The target is a type II toxin-antitoxin system RelE/ParE family toxin from Helicobacter.

Target sequence: MNEVFLTNEANKSLEKLKKSNPKQHLKIIEFLNILENIENPRALPNAKILKGFENKYRWRLGDYRVIGNIEKNEFYIVEIVKIDKRNDKTYKNL

Starting antibody Fv, with heavy (HC) and light (LC) chains each numbered sequentially: VH: EVQLVQSGAEVKKPGASVKVSCKASGYLYYIPVLHWVRQAPGQGLEWIGGINSTRGTTVYRRKFQGRVTMTADTSTSTVYMELSSLRSEDTAVYYCARRVQFSRGWVWGQGTLVTVSS VL: DVQVTQSPSSLSASVGDRVTITCRSSQSWDEDDPLNSLSWYLHKPGKAPQLLIYEISNRQSGVPDRFSGSGSGTDFTLTISSLQPEDFATYYCMQRRGSIRTFGQGTKVEIK

Here is the predicted structure of the unmutated complex.
């Protein structure tokens, strides 16, 4: 149903994670596959719209956050902009 | 990397239909959206439409609405595009294309030449 | 549907030249739609189209920095700052609005 894309920054983070935490990397890959196939990626239990944004969502995966922009049309289009371990700066500079 | 292998060249008469296949081969998780693009001789690329092979949902460019049908067989990882009421201006190389997983890049099939002549 | 017009249809240039290709869309980019995008592709005969620029100005990974994109509203530009021998190809802009993708007619760049 949905088209999911990573920005260069998000892809770089995922590549680093593959080496540093392969188990978490796999969980994130499995989640990205869920985003491609789910009817409504905004409605997942781990989803939250970010305050001050109309189309930016966060999905929680343990200590990690996946952040992306969503456009709804005939297909959902999801641009993953950040994949990061939660900290005080996770949501800054979005 | 997933490769896309298309069916062979076709020669058709005006008014006929053509059905082009596109099979994903190699290491593939699944195919959420597959696109079809054509290029007529001396012309640019033209997007025809797309299909979500998992759900069978389709979007077609208005120009092709009513003449094109895209279907998928997920058990064989094959997508089909059928174009009906063929005209000479439908002579083109037809490509299937898929997004590289989680990327803005594309994986393209080798192309299928469809020739429509009297 | 959106119409996208490229200019010029073809050009000849020497290695080292600055080349500019323009793309005009019949519908404006909506800045409230963060995924409404215009992309630039390079296409050589017998090869798959290669993504150069996505979302107007972002260079795809692995693309040389001599390629840049700019624009807003309905008018967009691809610039090649110093043309190289491997840059002879046909260039396409493509606007995505929703699920609908519209290619420009292409610009053939020939090396003198």
């Amino acid at each position: 149903m949905n088209e999911v894309f990573l920005t260069n920054e998000a892809n770089k983070s995922l590549e680093k994670l593959k080496k540093s935490n392969p188990k978490q990397h796999l969980k994130i890959i499995e989640f990205l596959n869920i985003l491609e196939n789910i009817e409504n990626p905004r409605a997942l239990p781990n989803a939250k719209i970010l305050k001050g944004f109309e189309n930016k969502y966060r999905w929680r995966l343990g200590d990690y956050r996946v952040i992306g922009n969503i456009e709804k049309n005939e297909f959902y289009i999801v641009e993953i902009v950040k994949i990061d371990k939660r900290n005080d700066k996770t949501y800054k500079n979005l | 990397e997933v490769q896309l292998v298309q069916s062979g060249a076709e020669v058709k008469k005006p008014g006929a239909s053509v059905k082009v296949s596109c099979k994903a081969s190699g290491y593939l998780y699944y195919i959420p959206v597959l696109h079809w693009v054509r290029q007529a001789p001396g012309q640019g690329l033209e997007w025809i439409g797309g299909i979500n092979s998992t759900r069978g949902t389709t979007v077609y460019r208005r120009k092709f609405q009513g003449r094109v049908t895209m279907t998928a067989d997920t058990s064989t990882s094959t997508v089909y595009m059928e174009l009906s009421s063929l005209r000479s201006e439908d002579t083109a190389v037809y490509y299937c294309a898929r997004r590289v997983q989680f990327s803005r890049g594309w994986v393209w099939g080798q192309g299928t030449l469809v020739t429509v002549s009297s | 549907d959106v119409q996208v017009t490229q200019s010029p249809s073809s050009l000849s240039a020497s290695v080292g030249d600055r080349v500019t290709i323009t793309c005009r869309s019949s519908q404006s980019w909506d800045e409230d739609d963060p995924l409404n995008s215009l992309s630039w592709y390079l296409h050589k005969p017998g090869k798959a189209p290669q993504l150069l620029i996505y979302e107007i100005s972002n260079r795809q990974s692995g693309v040389p920095d001599r390629f840049s994109g700019s624009g807003s509203g309905t008018d967009f530009t691809l610039t090649i700052s110093s043309l190289q021998p491997e840059d002879f190809a046909t260039y396409y802009c493509m606007q995505r609005r929703g699920s609908i993708r519209t290619f420009g007619q292409g610009t053939k760049v020939e090396i003198k």

All structures and binding effects described here are computed, not measured.

The first design combines HC Y29R and LC R101K, and due to these swaps the predicted interaction is undermined. An aromatic ring in CDR-H1 becomes a cation, and one cation in CDR-L3 replaces another. Neither this design nor the starting one settles reliably on the target, so contacts cannot explain the loss. The starting design remains the reference, the best so far.

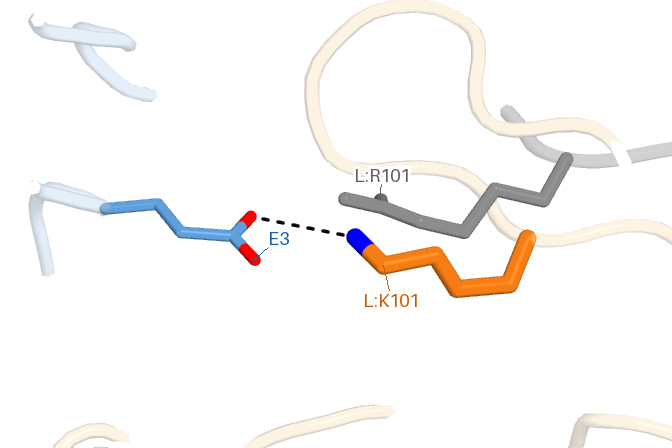
LC R101K is shown near target E3, with the old side chain gray, the new one orange and the target blue. Here and below, any dashes link polar atoms that lie close in one sampled model; the text counts only contacts that most of the models share.

With HC R99K, modelled binding to the target drops. Lysine keeps the charge at this CDR-H3 position but replaces a flat guanidinium with a compact amine. There is still no dependable pose from which to read a cause, and the swap is set aside.

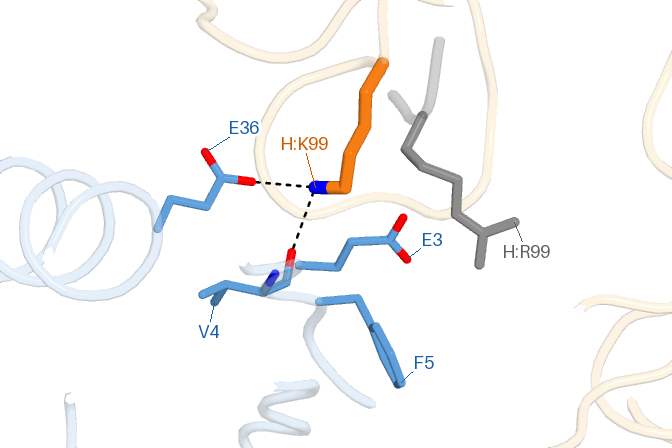
HC R99K is shown with target E3, V4, F5 and E36.

In a word, the prediction for LC L35I with LC S99K is worse. The first swap moves a hydrophobic branch nearer the CDR-L1 backbone, and the second adds a long cation to CDR-L3. The complex remains ill defined, and neither can be blamed separately.

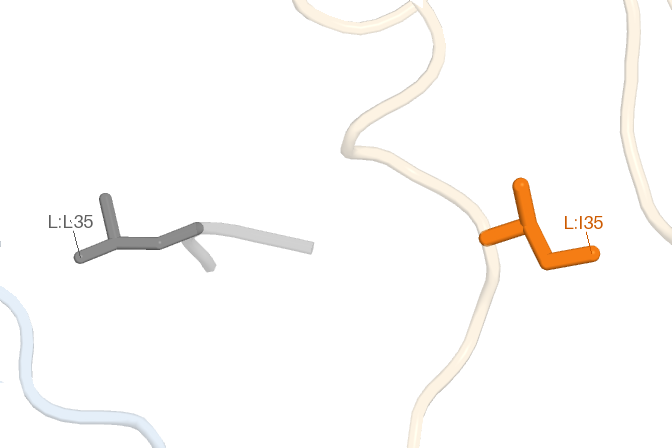
LC L35I is shown with the old binder laid onto the new pose and no target residue close enough to draw.

Upon HC T54S, the complex is predicted to form more readily. Removing a methyl group from CDR-H2 gives a design whose pose can be read, yet the serine makes no lasting contact with the target. The benefit may be indirect, perhaps through greater freedom in the loop. This design becomes the reference.

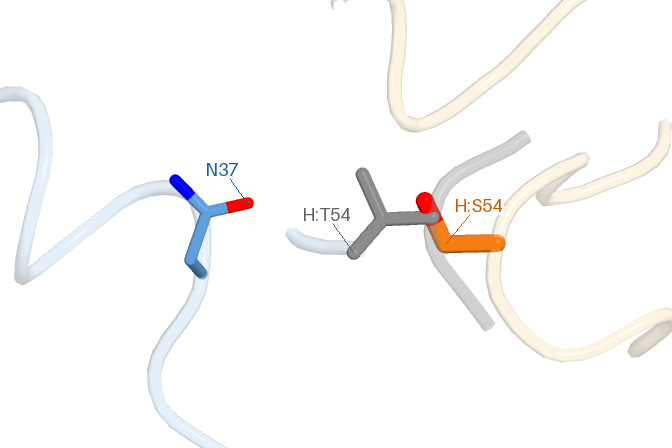
HC T54S is shown near target N37.

Should HC Y30T be adopted, the target is expected to be held far more weakly. This CDR-H1 tyrosine has no persistent target contact, but with threonine the pose becomes uncertain. No specific lost interaction accounts for the drop, and the reference stands.

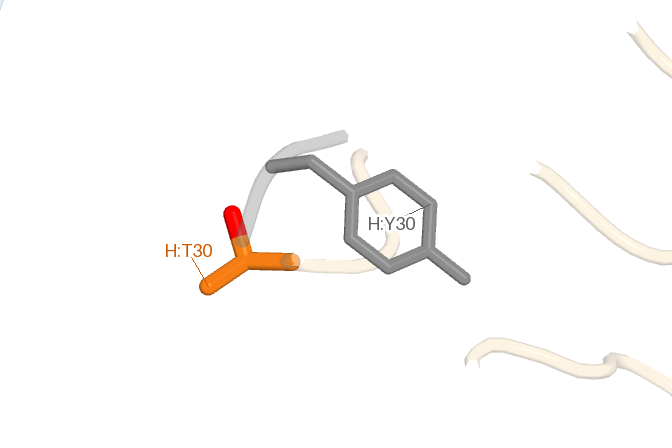
HC Y30T is shown with the variant laid onto the earlier pose and no target residue within drawing range.

Once HC Y30T and HC R99K are made together, binding is expected to increase relative to the reference. HC T30 only grazes target M1 and N37. Where HC R99 brushes target E3 and F5, the lysine rests against E3 and hydrogen-bonds to the backbone of target V4. HC H35, W47 and N52 also engage target F75. Meanwhile LC D33 loses its close approach to the like-charged target E71, and LC P34 loses contact with target N55 and E71.

Each swap loses alone, although HC R99K does so before HC S54 is present. Their value evidently depends on context, perhaps because together they let the heavy chain seat differently. Both enter the reference.

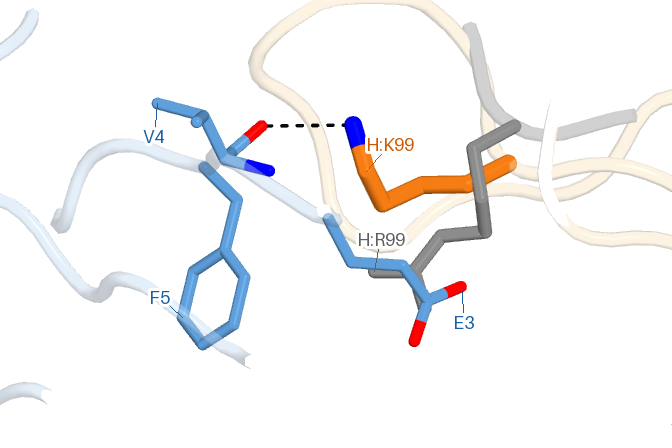
HC R99K is shown beside target E3, V4 and F5.

Due to HC R104H and LC P34V, the modelled interaction is reinforced. In CDR-H3, histidine keeps the arginine's packing against target F5 but gives up its salt bridge to target E79. In CDR-L1, the proline's contact with target N69 gives way to a light touch of valine on target E71. LC E55 gains packing against target T7, while HC W47 leaves target F75. The salt bridge appears dispensable here, though neither swap can claim the gain alone. Both are carried forward.

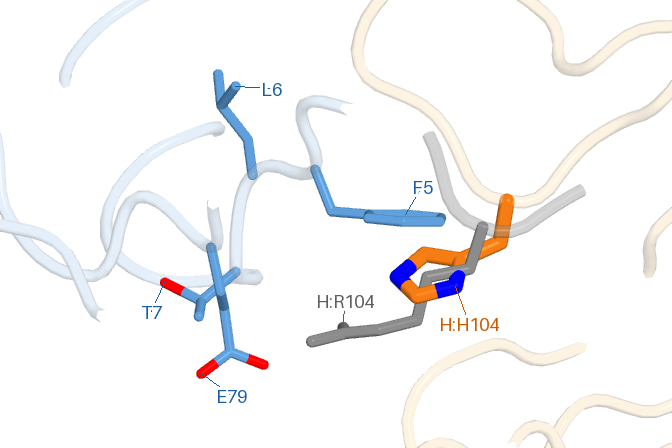
HC R104H is shown with target F5, L6, T7 and E79.

With LC R96L, computed binding drops sharply. Either side chain at this CDR-L3 position lies against target F5, and the losses appear elsewhere: HC H35 packing with target F75, the HC R55 hydrogen bond to target N2, and HC F102 packing with target N33. Arginine may help align the wider interface in a way that a shorter, uncharged side chain cannot, and it stays.

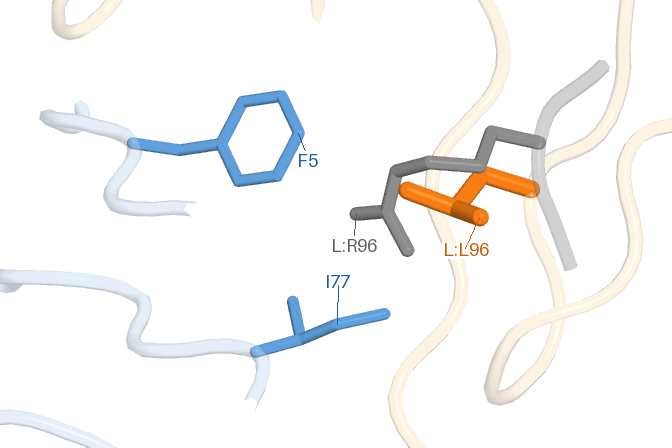
LC R96L is shown with target F5 and I77.

Summed up briefly, the prediction for HC H35L with HC K99Y is far worse. In the reference, the CDR-H1 histidine hydrogen-bonds to target E3 and touches target F75, while the lysine lies along target E3 and F5 and bonds to the V4 backbone between them. The new design has no reliable pose. Leucine cannot supply the histidine's hydrogen bond, and tyrosine brings bulk without charge, so either swap could disrupt recognition of this strand.

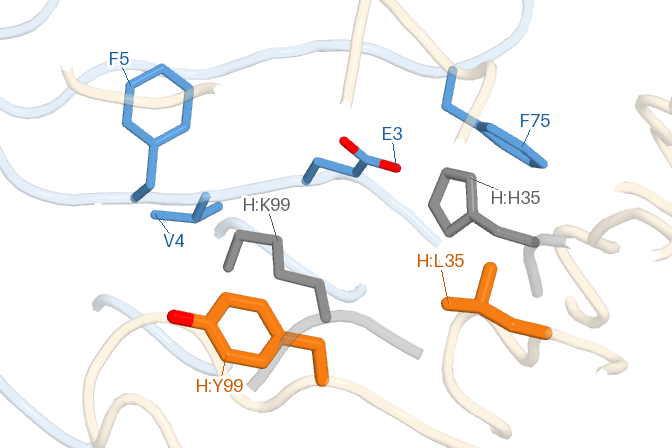
HC K99Y and HC H35L are shown with target E3, V4, F5 and F75.

Upon HC H104M, the modelled complex forms less readily. Methionine still meets target F5, as LC E55 now does, but HC K99 loses its hold on that ring. Hydrogen bonds from HC H35 to target E3 and from LC Y54 to target N8 also disappear. The flat, polar histidine may organize its neighbours better than a flexible thioether, and it is retained.

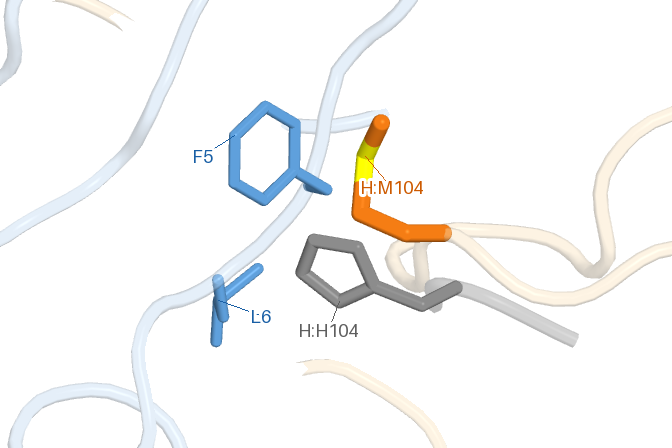
HC H104M is shown beside target F5 and L6.

Should HC V33T and LC S99E be adopted, the predicted grip on the target is much weaker. The CDR-H1 valine sits against target E3 and F75, and the serine hydrogen-bonds to target N73 and E74 while also touching F75. After the swaps, no convincing pose remains. Glutamate may be repelled by target E74, and threonine's hydroxyl may suit the aromatic contact poorly, but the effects are not separated.

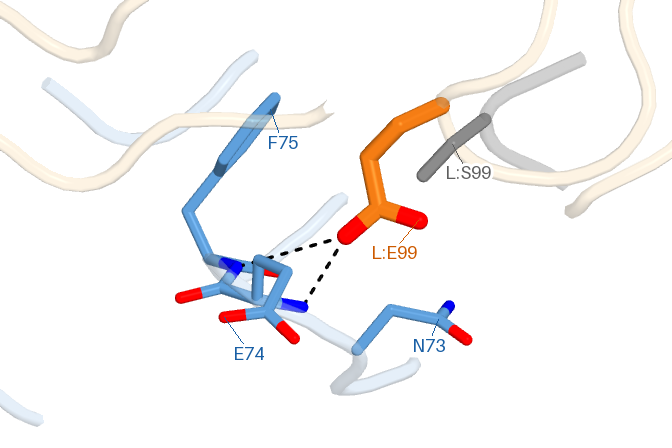
LC S99E is shown with target N73, E74 and F75.

Once LC G98A and LC R101K are introduced, binding is expected to fall far below that of the reference. The antibody takes a different pose, with alanine against target L6, whereas glycine skims target E71, N73 and I77. Lysine keeps neither the arginine's salt bridge to target E3 nor its packing against target F75. Either the added methyl or the missing guanidinium could unsettle CDR-L3.

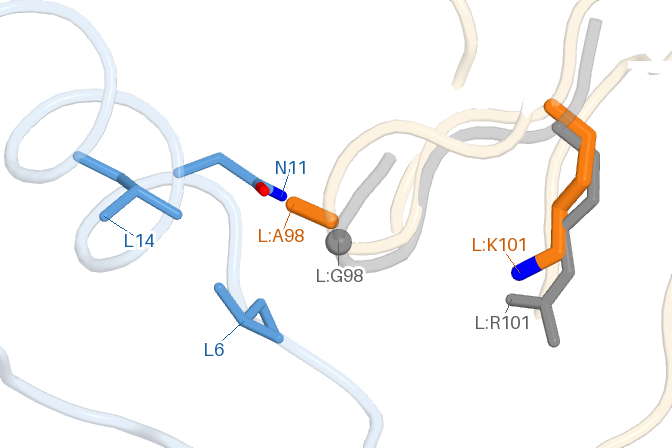
LC G98A and LC R101K are shown near target L6, N11 and L14, with the old binder laid onto the new pose.

Due to LC R101N alone, the computed interaction is weakened. Asparagine keeps no regular contact with target E3 or F75. Hydrogen bonds from HC N52, HC R55 and LC S99 are lost too, and new ones from HC I31 and H104 to the target backbone do not compensate. Arginine's reach, charge and flat face probably suit a site where a carboxylate adjoins an aromatic ring.

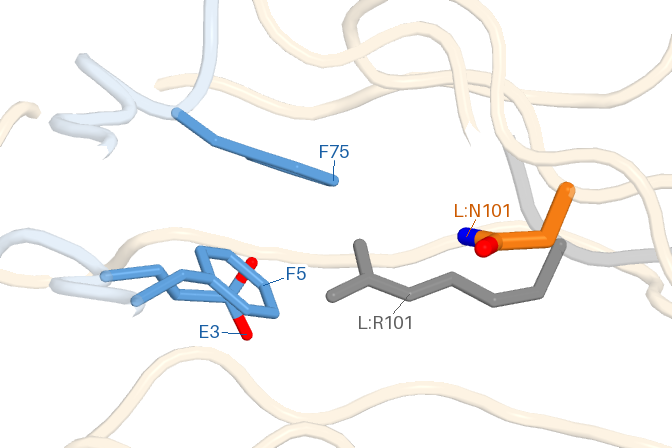
LC R101N is shown with target E3, F5 and F75.

With LC L35K, predicted binding holds about steady. Leucine nestles against target N69, E71 and I77 and makes a backbone hydrogen bond to E71, while lysine keeps only the packing with E71. Attraction to this acidic patch may offset the lost contacts, although no salt bridge appears. The reference keeps leucine.

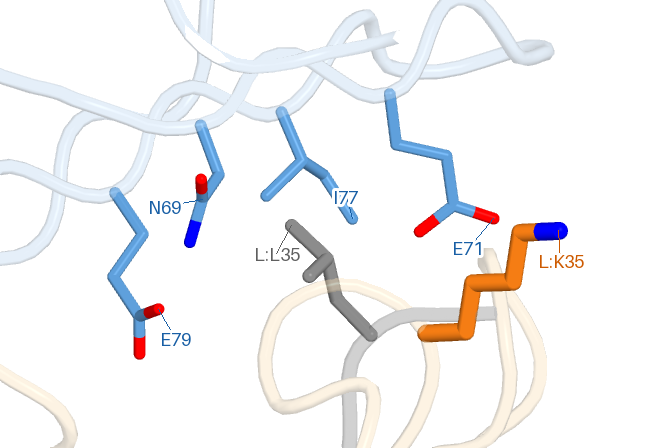
LC L35K is shown with target N69, E71, I77 and E79.

In short, the prediction for HC Y27N with LC S99P is much worse. The CDR-H1 tyrosine's contact with target M1 vanishes, as do the serine's contacts with target N73, E74 and F75. The pose shifts, parting HC H35 from target F75 and breaking the bonds from HC R55 to target N2 and E39. Proline lacks a hydroxyl and constrains the backbone, but the missing aromatic ring may matter as well.

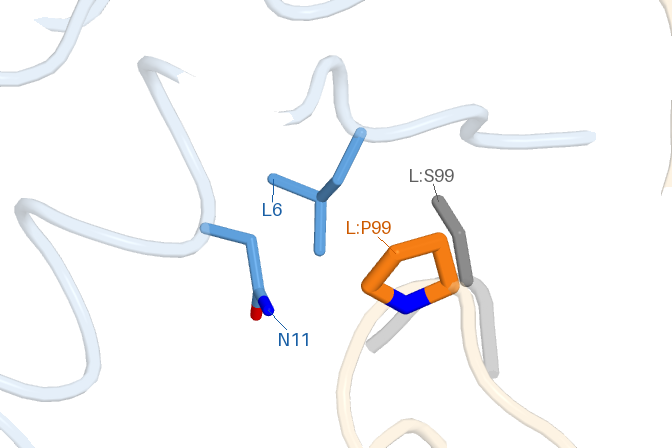
LC S99P is shown near target L6 and N11, with the old binder laid onto the new pose.

The best design overall carries HC Y30T, T54S, R99K and R104H with LC P34V. It is predicted to bind far better than the start, and its interface is modelled with moderate confidence.

Final sequence: VH: EVQLVQSGAEVKKPGASVKVSCKASGYLYTIPVLHWVRQAPGQGLEWIGGINSSRGTTVYRRKFQGRVTMTADTSTSTVYMELSSLRSEDTAVYYCARKVQFSHGWVWGQGTLVTVSS VL: DVQVTQSPSSLSASVGDRVTITCRSSQSWDEDDVLNSLSWYLHKPGKAPQLLIYEISNRQSGVPDRFSGSGSGTDFTLTISSLQPEDFATYYCMQRRGSIRTFGQGTKVEIK

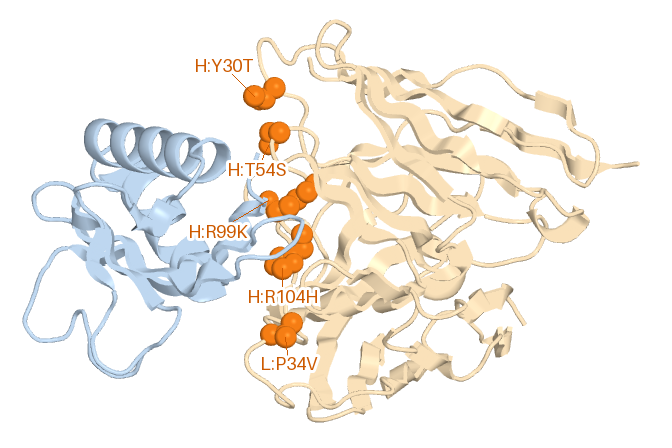
The final complex shows the target in pale blue and the binder in pale orange, with side chains that differ from the start as orange spheres.

The predictions favor a binder that grips both the target's N-terminal stretch, M1 to N8, and its loop around F75. Target E3 and F75 are best served by arginine at LC 101, hydrogen-bonding histidine at HC 35 and nonpolar valine at HC 33, with a small hydroxyl at LC 99 for target N73 and E74. Of these, only LC 101 is tested alone. Around target F5, the preference is for arginine at LC 96, histidine at HC 104 and, alongside HC T30 and S54, lysine at HC 99. HC Y27 and S54 meet target M1 in the final model, while HC N52, R55 and F102 add polar and hydrophobic contacts that no swap probes directly.

LC 35 tolerates lysine, and a salt bridge to target E79 seems optional. The predictions disfavor aliphatic replacements at LC 96 or HC 104, a short neutral residue at LC 101, and combinations that put charge or proline at LC 99. Even conservative swaps are best judged in context, since those that lose separately can win together.